Researcher: The target is an ATP-binding protein, possibly just one domain of it, and the binder is a nanobody, numbered sequentially along its chain.

Target: MDIELGIQNVARAVTFSTEESAEAVNATISAAVAENKPIVLNDDKGRRIIVPAGALGYAIVGSETKHAVGFGAL

Starting design: QVQLVESGGGLVQAEGSLRLSCLVSGDTFDDSALGWYRQAPGKQREFVARINFLDQIAYADSVRGRFTISKDNSKKTLYLQMGSLQPEDTAVYYCRLISDRSYWGQGTQVTVSS

This is the structural model for those sequences.
Amino acid sequence: MDIELGIQNVARAVTFSTEESAEAVNATISAAVAENKPIVLNDDKGRRIIVPAGALGYAIVGSETKHAVGFGAL
Amino acid sequence: QVQLVESGGGLVQAEGSLRLSCLVSGDTFDDSALGWYRQAPGKQREFVARINFLDQIAYADSVRGRFTISKDNSKKTLYLQMGSLQPEDTAVYYCRLISDRSYWGQGTQVTVSS
Repeated sequence: MDIELGIQNVARAVTFSTEESAEAVNATISAAVAENKPIVLNDDKGRRIIVPAGALGYAIVGSETKHAVGFGAL
Repeated sequence: QVQLVESGGGLVQAEGSLRLSCLVSGDTFDDSALGWYRQAPGKQREFVARINFLDQIAYADSVRGRFTISKDNSKKTLYLQMGSLQPEDTAVYYCRLISDRSYWGQGTQVTVSS
């Protein structure tokens, strides 16, 4: 599952893939934002993705990593 | 080398409580994201609760206010305190650890009678 996090005042979004469910990711982002605490997620390469709640501009959750004819993740 | 063993499941009456435990063997507990998932018969496995290495917690909407996730780093144990249980909470509950990859326990059955 693909995640995109838009960062305020930063042109490039943070993008990564995760094995966590869309519901888990949604709940994690929502709780962190509501409490003004860092968003902490795990990607599928063993990395932790940490974004301060105040820096988040937008989040896109539940995008699949595949595309119909292979013009996907570049 | 990482093993997760759930315990504490059983039969409980509606409005009752249970506490699940997940003992983690291996050396990744303190640095990992930990969680509970559940699978009811005929349904897909669904998220219940998650706690990370900073003790930040997230819940599924369906359990918020009724379930409490916690952990004890010294015992390498993850907990789920389940209150106000309803028949819809009947499922196999799985412990999950996320580090460089994802690890799952074998699950513990929770059955809530009406």

How does the starting design sit?

Modeller: These structures and binding effects may be plausible, but they are computed, not measured. The binder's framework residue Phe47 lies on a target helix at Glu23, Ala24 and Ala27, and Ala58 of CDR2 also rests on Ala27. Arg50 of CDR2 forms a salt bridge with the target's Glu20 and hydrogen bonds to Asn42 and the Val40 backbone. The binder's Asp31 and Phe53 meet Arg48 on a target strand, while CDR3 reaches the loop carrying Glu19 and Glu20.

Researcher: Does aspartate in place of Asn52, together with valine in place of Ile98, make this a better binder?

Modeller: Yes, it is predicted to. In CDR2, Asp52 settles against the target's Val40, which asparagine only grazed. In CDR3, Val98 packs on the target's Glu19 and Glu20, where isoleucine met Glu20 and Asn42. The binder's Tyr37 gains packing and a hydrogen bond with Ser21, and its Asp31 trades a backbone hydrogen bond to Arg48 for a salt bridge, though Arg50 and Gln56 lose hydrogen bonds. Neither swap can be credited alone, and both enter the working design.

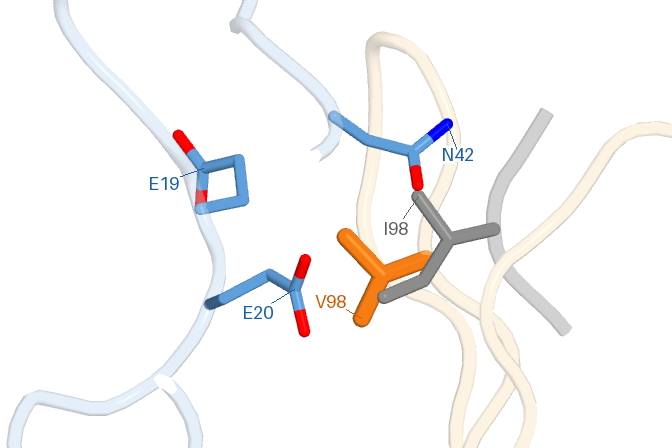
Valine in place of Ile98 beside the target's Glu19, Glu20 and Asn42, with the old side chain gray, the new one orange and target residues blue. Only one of the repeated predictions is pictured each time, with dashes for its possible hydrogen bonds; the text counts only contacts that most of the models share.

Researcher: Might the design with lysine in place of Ala58 be expected to bind more poorly?

Modeller: Yes, far poorer binding is expected. Alanine's methyl group sits against Ala27 on the target helix, and with lysine no reliable complex emerges. A long, charged side chain probably cannot fit there, so alanine stays.

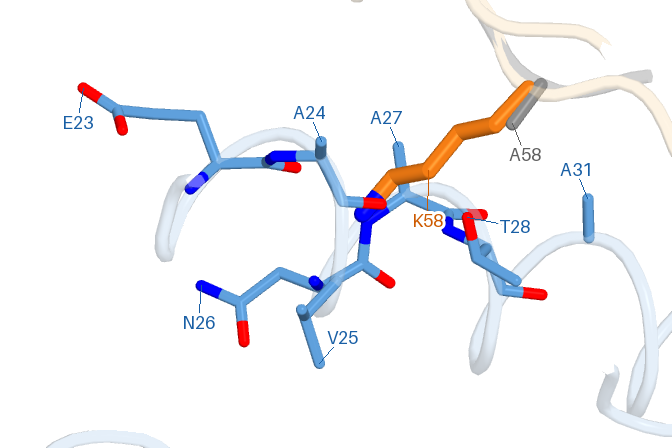
Lysine in place of Ala58, laid onto the earlier design's pose, near the target's Ala24, Ala27, Thr28 and Ala31.

Researcher: Is binding diminished with leucine in place of Ala58?

Modeller: Yes, the prediction is that it is greatly diminished. Again the binder finds no convincing placement. Leucine is uncharged and hydrophobic, so the likely problem it shares with lysine is bulk against the target's Ala27. The working design keeps alanine.

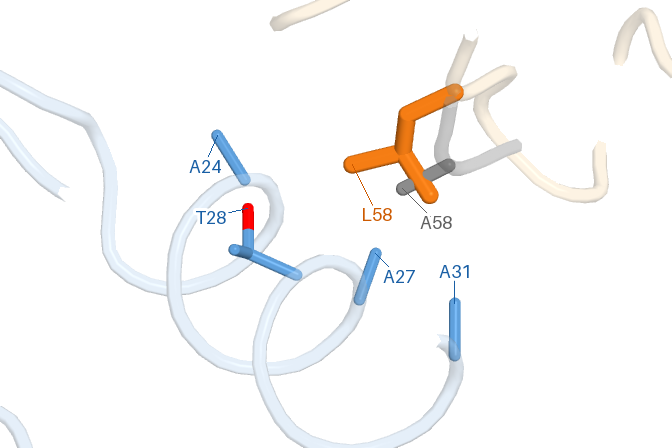
Leucine in place of Ala58, with the target's Ala24, Ala27, Thr28 and Ala31.

Researcher: Does glycine in place of Asp100 strengthen the binder's hold?

Modeller: Yes, it strengthens predicted binding. Either residue at this CDR3 position only skims the target's Glu19 and the stretch from Asp43 to Gly46. That area is largely acidic, so removing a carboxylate may relieve repulsion, and glycine may also let the loop bend more easily. The binder's Ser102 now packs on Glu19 as Val98 leaves it. Glycine joins the working design.

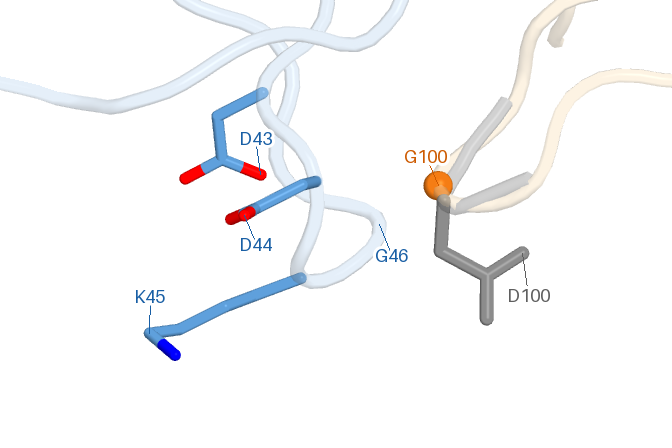
Glycine in place of Asp100, near the target's Asp43, Asp44, Lys45 and Gly46.

Researcher: Does lysine in place of Ile57 make for a better binder?

Modeller: Yes, by the prediction it does. Both side chains at this CDR2 position hardly reach the target's Ala31, so direct contacts don't explain the gain. Elsewhere, the binder's Asp31 recovers its backbone hydrogen bond to Arg48, and Leu54 eases off Val40. Lysine may suit an exposed position on a binder facing an acidic target, but that is conjecture. It is carried forward.

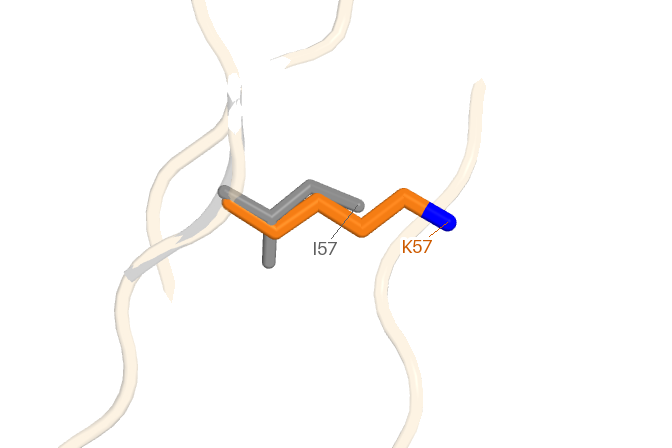
Lysine in place of Ile57, with no target residue close enough to be drawn.

Researcher: Might we expect poorer binding with glutamate in place of Asp31 and alanine in place of Phe53?

Modeller: No, computed binding is similar. Glu31, in CDR1, keeps the salt bridge to the target's Arg48 but loses the backbone hydrogen bond. In CDR2, phenylalanine covers the target's Val40, Arg48 and Ile50, whereas alanine reaches only Arg48. The lost contacts appear to cost little, but without a gain neither swap is kept.

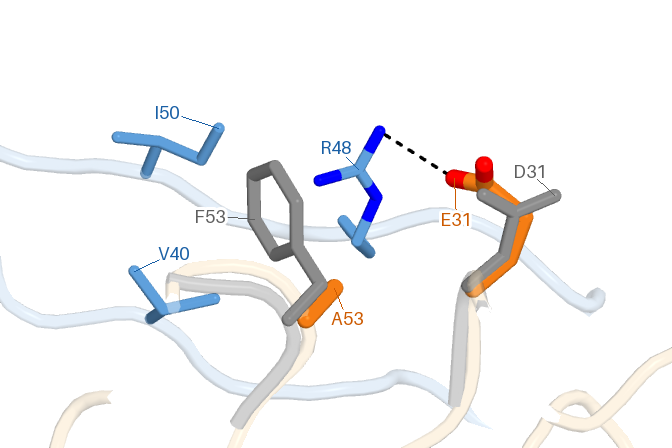
Glutamate in place of Asp31 and alanine in place of Phe53, with the target's Val40, Arg48 and Ile50.

Researcher: Is binding diminished with only alanine in place of Phe53?

Modeller: No, it is predicted to be essentially undiminished. Alanine again retains just the packing on the target's Arg48, and the binder's Asp31 loses its backbone hydrogen bond to that residue. The neighbouring Leu54 moves onto the target's Val40, which may make up for the missing ring. The working design retains phenylalanine.

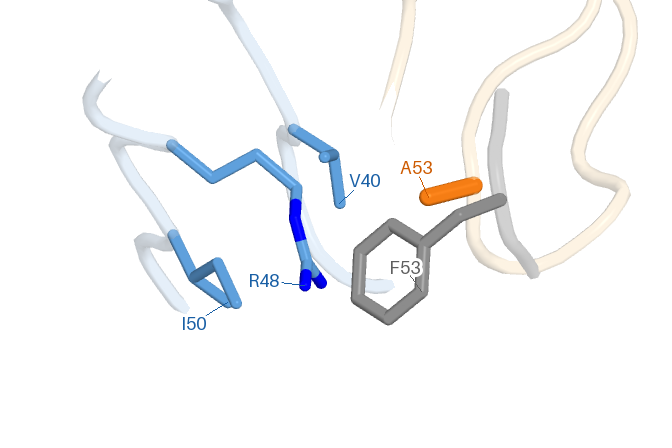
Alanine in place of Phe53, facing the target's Val40, Arg48 and Ile50.

Researcher: Does glutamate in place of Asp31, on its own, strengthen the hold on the target?

Modeller: No, modelled binding stays roughly where it was. This time glutamate keeps the backbone hydrogen bond to the target's Arg48 and loses the salt bridge. The longer acid seems tolerated, and that ion pair looks dispensable. Aspartate remains.

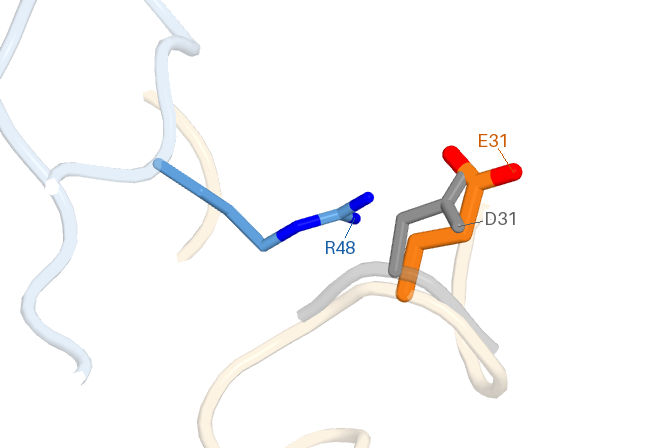
Glutamate in place of Asp31, beside the target's Arg48.

Researcher: Does alanine in place of the binder's Thr28 improve it?

Modeller: No, it is predicted to be much the same. This CDR1 position has no lasting contact with the target as either residue, so trimming it presumably takes nothing from the interface. The swap is left out.

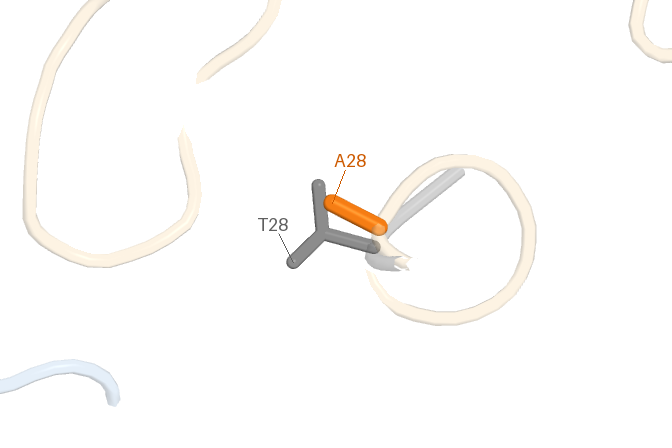
Alanine in place of the binder's Thr28, with no target residue near enough to be drawn.

Researcher: Might the design with alanine in place of Ser32 be expected to bind more weakly?

Modeller: No, binding should be similar in the model. This CDR1 serine just brushes the target's Asn42, and alanine makes no consistent contact. The hydroxyl apparently contributes little, and the working design is unchanged.

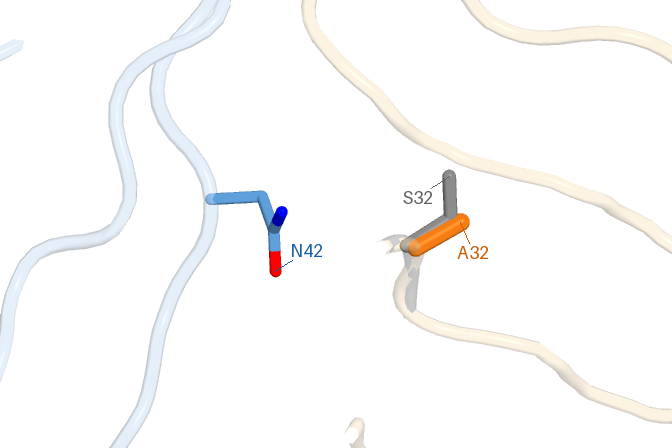
Alanine in place of Ser32, near the target's Asn42.

Researcher: Is binding diminished with aspartate in place of Ser32 and valine in place of Ser99?

Modeller: Yes, predicted binding is diminished. Asp32 loses serine's faint contact with the target's Asn42. In CDR3, Ser99 lies lightly along the target's Asn42, Asp43, Gly46 and Arg47, while valine stays near only Gly46. New hydrogen bonds, from the binder's Arg50 to Asn42 and Ser102 to Glu19, do not compensate. The added charge or the branched side chain could be responsible, and both swaps are dropped.

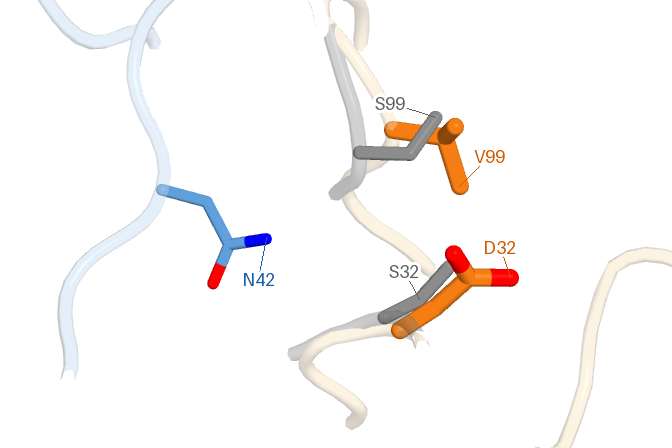
Aspartate in place of Ser32 and valine in place of Ser99, with the target's Asn42.

Researcher: Does tyrosine in place of Leu54 strengthen the binder's grip?

Modeller: No, computed binding gets weaker. Leucine, in CDR2, only grazes the target's Pro38 and Val40. Tyrosine packs properly on Val40, but the binder's Phe53 loses Ile50. Since alanine at position 53 gives up that contact harmlessly, the loss is an unlikely explanation by itself, and the larger ring may simply crowd the loop. Leucine stays.

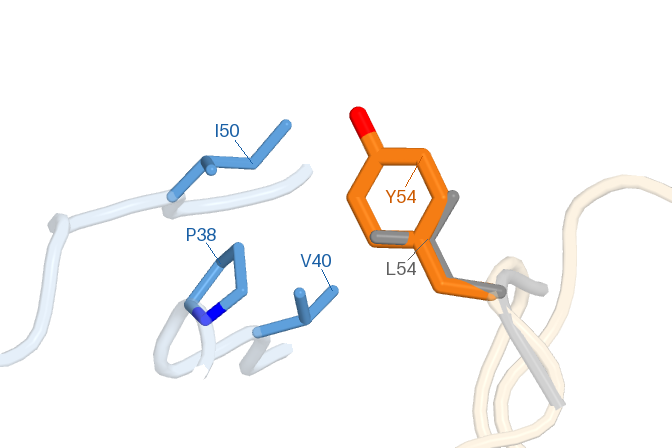
Tyrosine in place of Leu54, with the target's Pro38, Val40 and Ile50.

Researcher: Does proline in place of Ser99 give a better binder?

Modeller: No, a worse one is predicted. Proline stays near the target's Asn42 and Gly46 but withdraws from Asp43 and Arg47. The binder's Val98 gains a backbone hydrogen bond to Asn42, and Ser102 exchanges packing on Glu19 for hydrogen bonds. The design containing Val99 shows a similar shift, suggesting that CDR3 sits better with a small, polar residue here. Serine is retained.

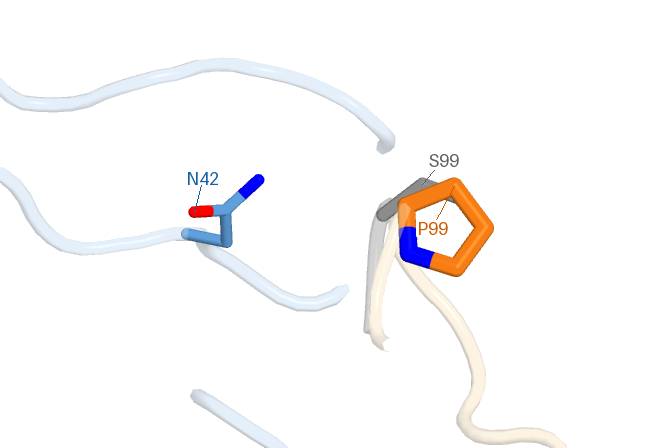
Proline in place of Ser99, near the target's Asn42.

Researcher: Might leucine in place of Arg50, with valine in place of Ser102, be expected to bind more poorly?

Modeller: Yes, much poorer binding is expected. In the working design, Arg50 pairs with the target's Glu20, packs and hydrogen bonds with its Thr28, and bonds to the Val40 backbone. Leucine can make none of those polar contacts and scarcely reaches Ala24 and Thr28. Val102 packs on the target's Glu19 as serine does. The binder's Arg96 picks up Glu20, but Tyr37 leaves Ser21 and Glu46 approaches the like-charged Glu23. Losing arginine is the likelier cause, though it is not isolated. Neither swap is adopted.

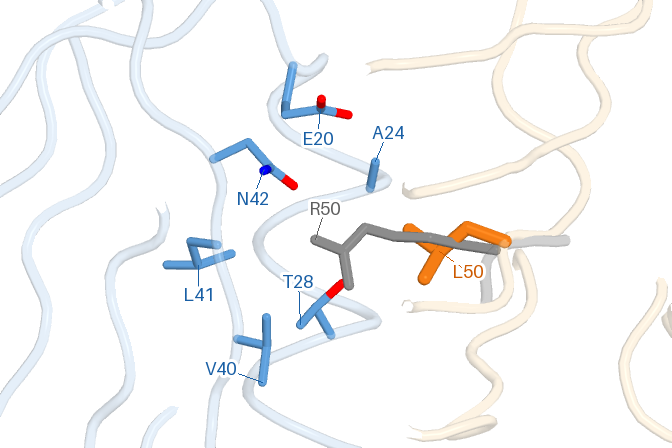
Leucine in place of Arg50, among the target's Glu20, Ala24, Thr28, Val40, Leu41 and Asn42.

Researcher: Is binding diminished with threonine in place of Asp31 and phenylalanine in place of Ser102?

Modeller: Yes, sharply so in the prediction. No dependable arrangement of the complex appears, so there are no new contacts to read. Threonine removes the charge facing the target's Arg48, and phenylalanine puts a large ring where serine fits against Glu19. Either or both could be to blame, and the working design takes neither.

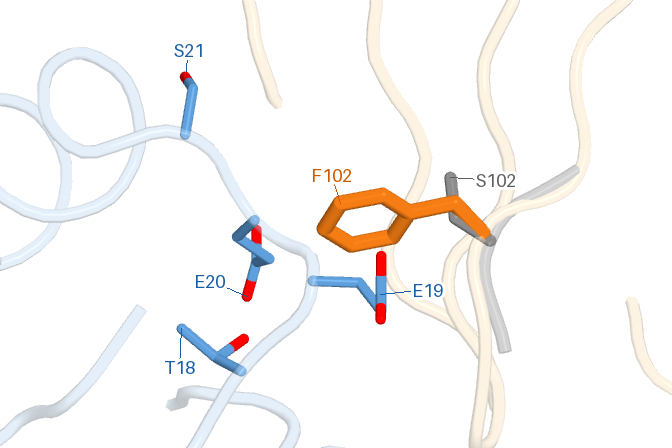
Phenylalanine in place of Ser102, laid onto the earlier design's pose, near the target's Thr18, Glu19, Glu20 and Ser21.

Researcher: Does aspartate in place of both Gly100 and Ser102 strengthen the hold?

Modeller: No, predicted binding gets far weaker. Asp102 sets a negative charge beside the target's Glu19, where serine packed, and Asp100 stays near only Gly46. The binder's Tyr37 and Arg50 also lose packing on the target's Ser21 and Thr28, respectively. Position 100 reverses an earlier favorable swap, and repulsion at 102 probably adds to the cost. Glycine and serine stay.

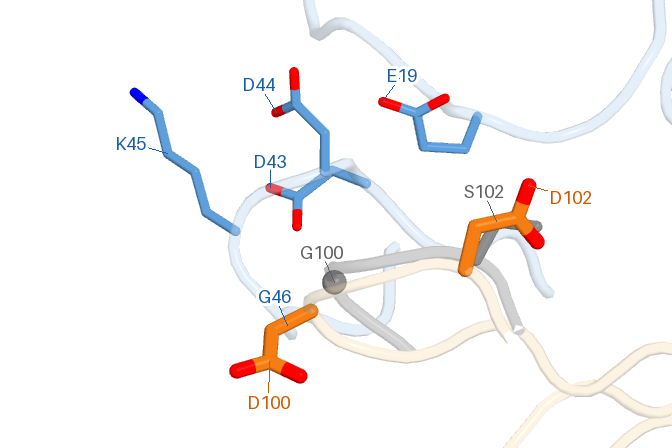
Aspartate in place of Gly100 and Ser102, with the target's Glu19, Asp43, Asp44, Lys45 and Gly46.

Researcher: Does serine in place of Phe53 make this a better binder?

Modeller: No, it is computed to be about the same. Serine replaces the ring's packing on the target's Val40, Arg48 and Ile50 with a hydrogen bond to Arg48. The binder's Leu54 again covers Val40, and Asp31 leaves Arg48 for a backbone hydrogen bond with Asn42. This edge seems able to rearrange at little cost. Phenylalanine remains.

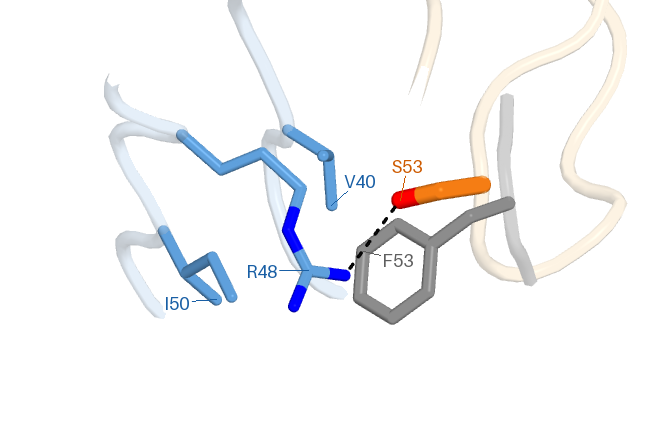
Serine in place of Phe53, with the target's Val40, Arg48 and Ile50.

Researcher: Might the design with leucine in place of Ala33 be expected to bind less well?

Modeller: Yes, poorer binding is expected. Leucine, in CDR1, packs on the target's Glu20 and Asn42, which alanine only approaches. But the binder's Val98 shifts from Glu20 to Asn42, Tyr37 loses Ser21, and Glu46 comes close to the target's Glu23. The extra bulk seems to push the binder out of its seat, so alanine stays.

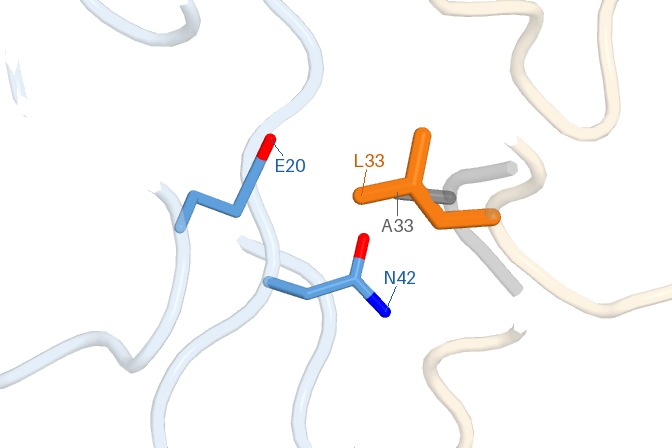
Leucine in place of Ala33, against the target's Glu20 and Asn42.

Researcher: Which design comes out best overall?

Modeller: The one carrying Asp52, Lys57, Val98 and Gly100. It is predicted to bind far better than the start, with a confidently modelled interface.

Final design: QVQLVESGGGLVQAEGSLRLSCLVSGDTFDDSALGWYRQAPGKQREFVARIDFLDQKAYADSVRGRFTISKDNSKKTLYLQMGSLQPEDTAVYYCRLVSGRSYWGQGTQVTVSS

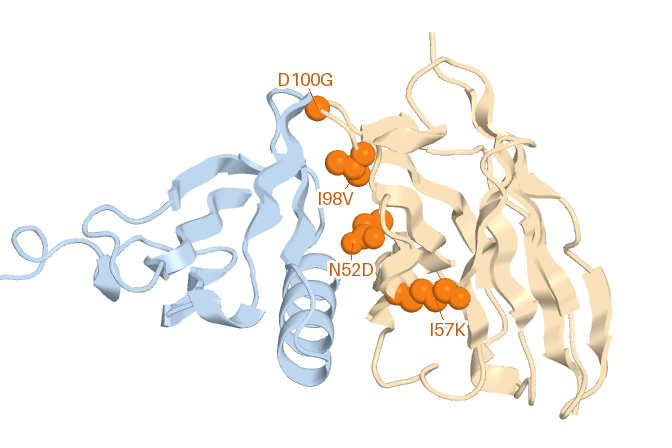
The whole final complex, with the target pale blue, the binder pale orange and side chains that differ from the start as orange spheres.

Researcher: What does this target want from a binder?

Modeller: The predictions favor a close fit to its helix, with the binder's Phe47 lying along it and a residue as small as alanine at 58. They favor arginine at 50, linking the target's Glu20, Thr28 and Val40, and designs that keep the binder's Tyr37 on Ser21. Near the acidic loops, they favor small, uncharged CDR3 residues: serine at 99, glycine at 100 and probably serine at 102. Asp52 and Val98 help as a pair, and Lys57 helps for unclear reasons.

The edge at the target's Arg48 is more forgiving, accepting either acid at binder position 31 and phenylalanine, alanine or serine at 53. The predictions argue against added bulk at 33, 54 and especially 58, proline at 99, and negative charge in CDR3 near the target's Glu19, Asp43 and Asp44. An extra contact is worth little if it unsettles the rest of the interface.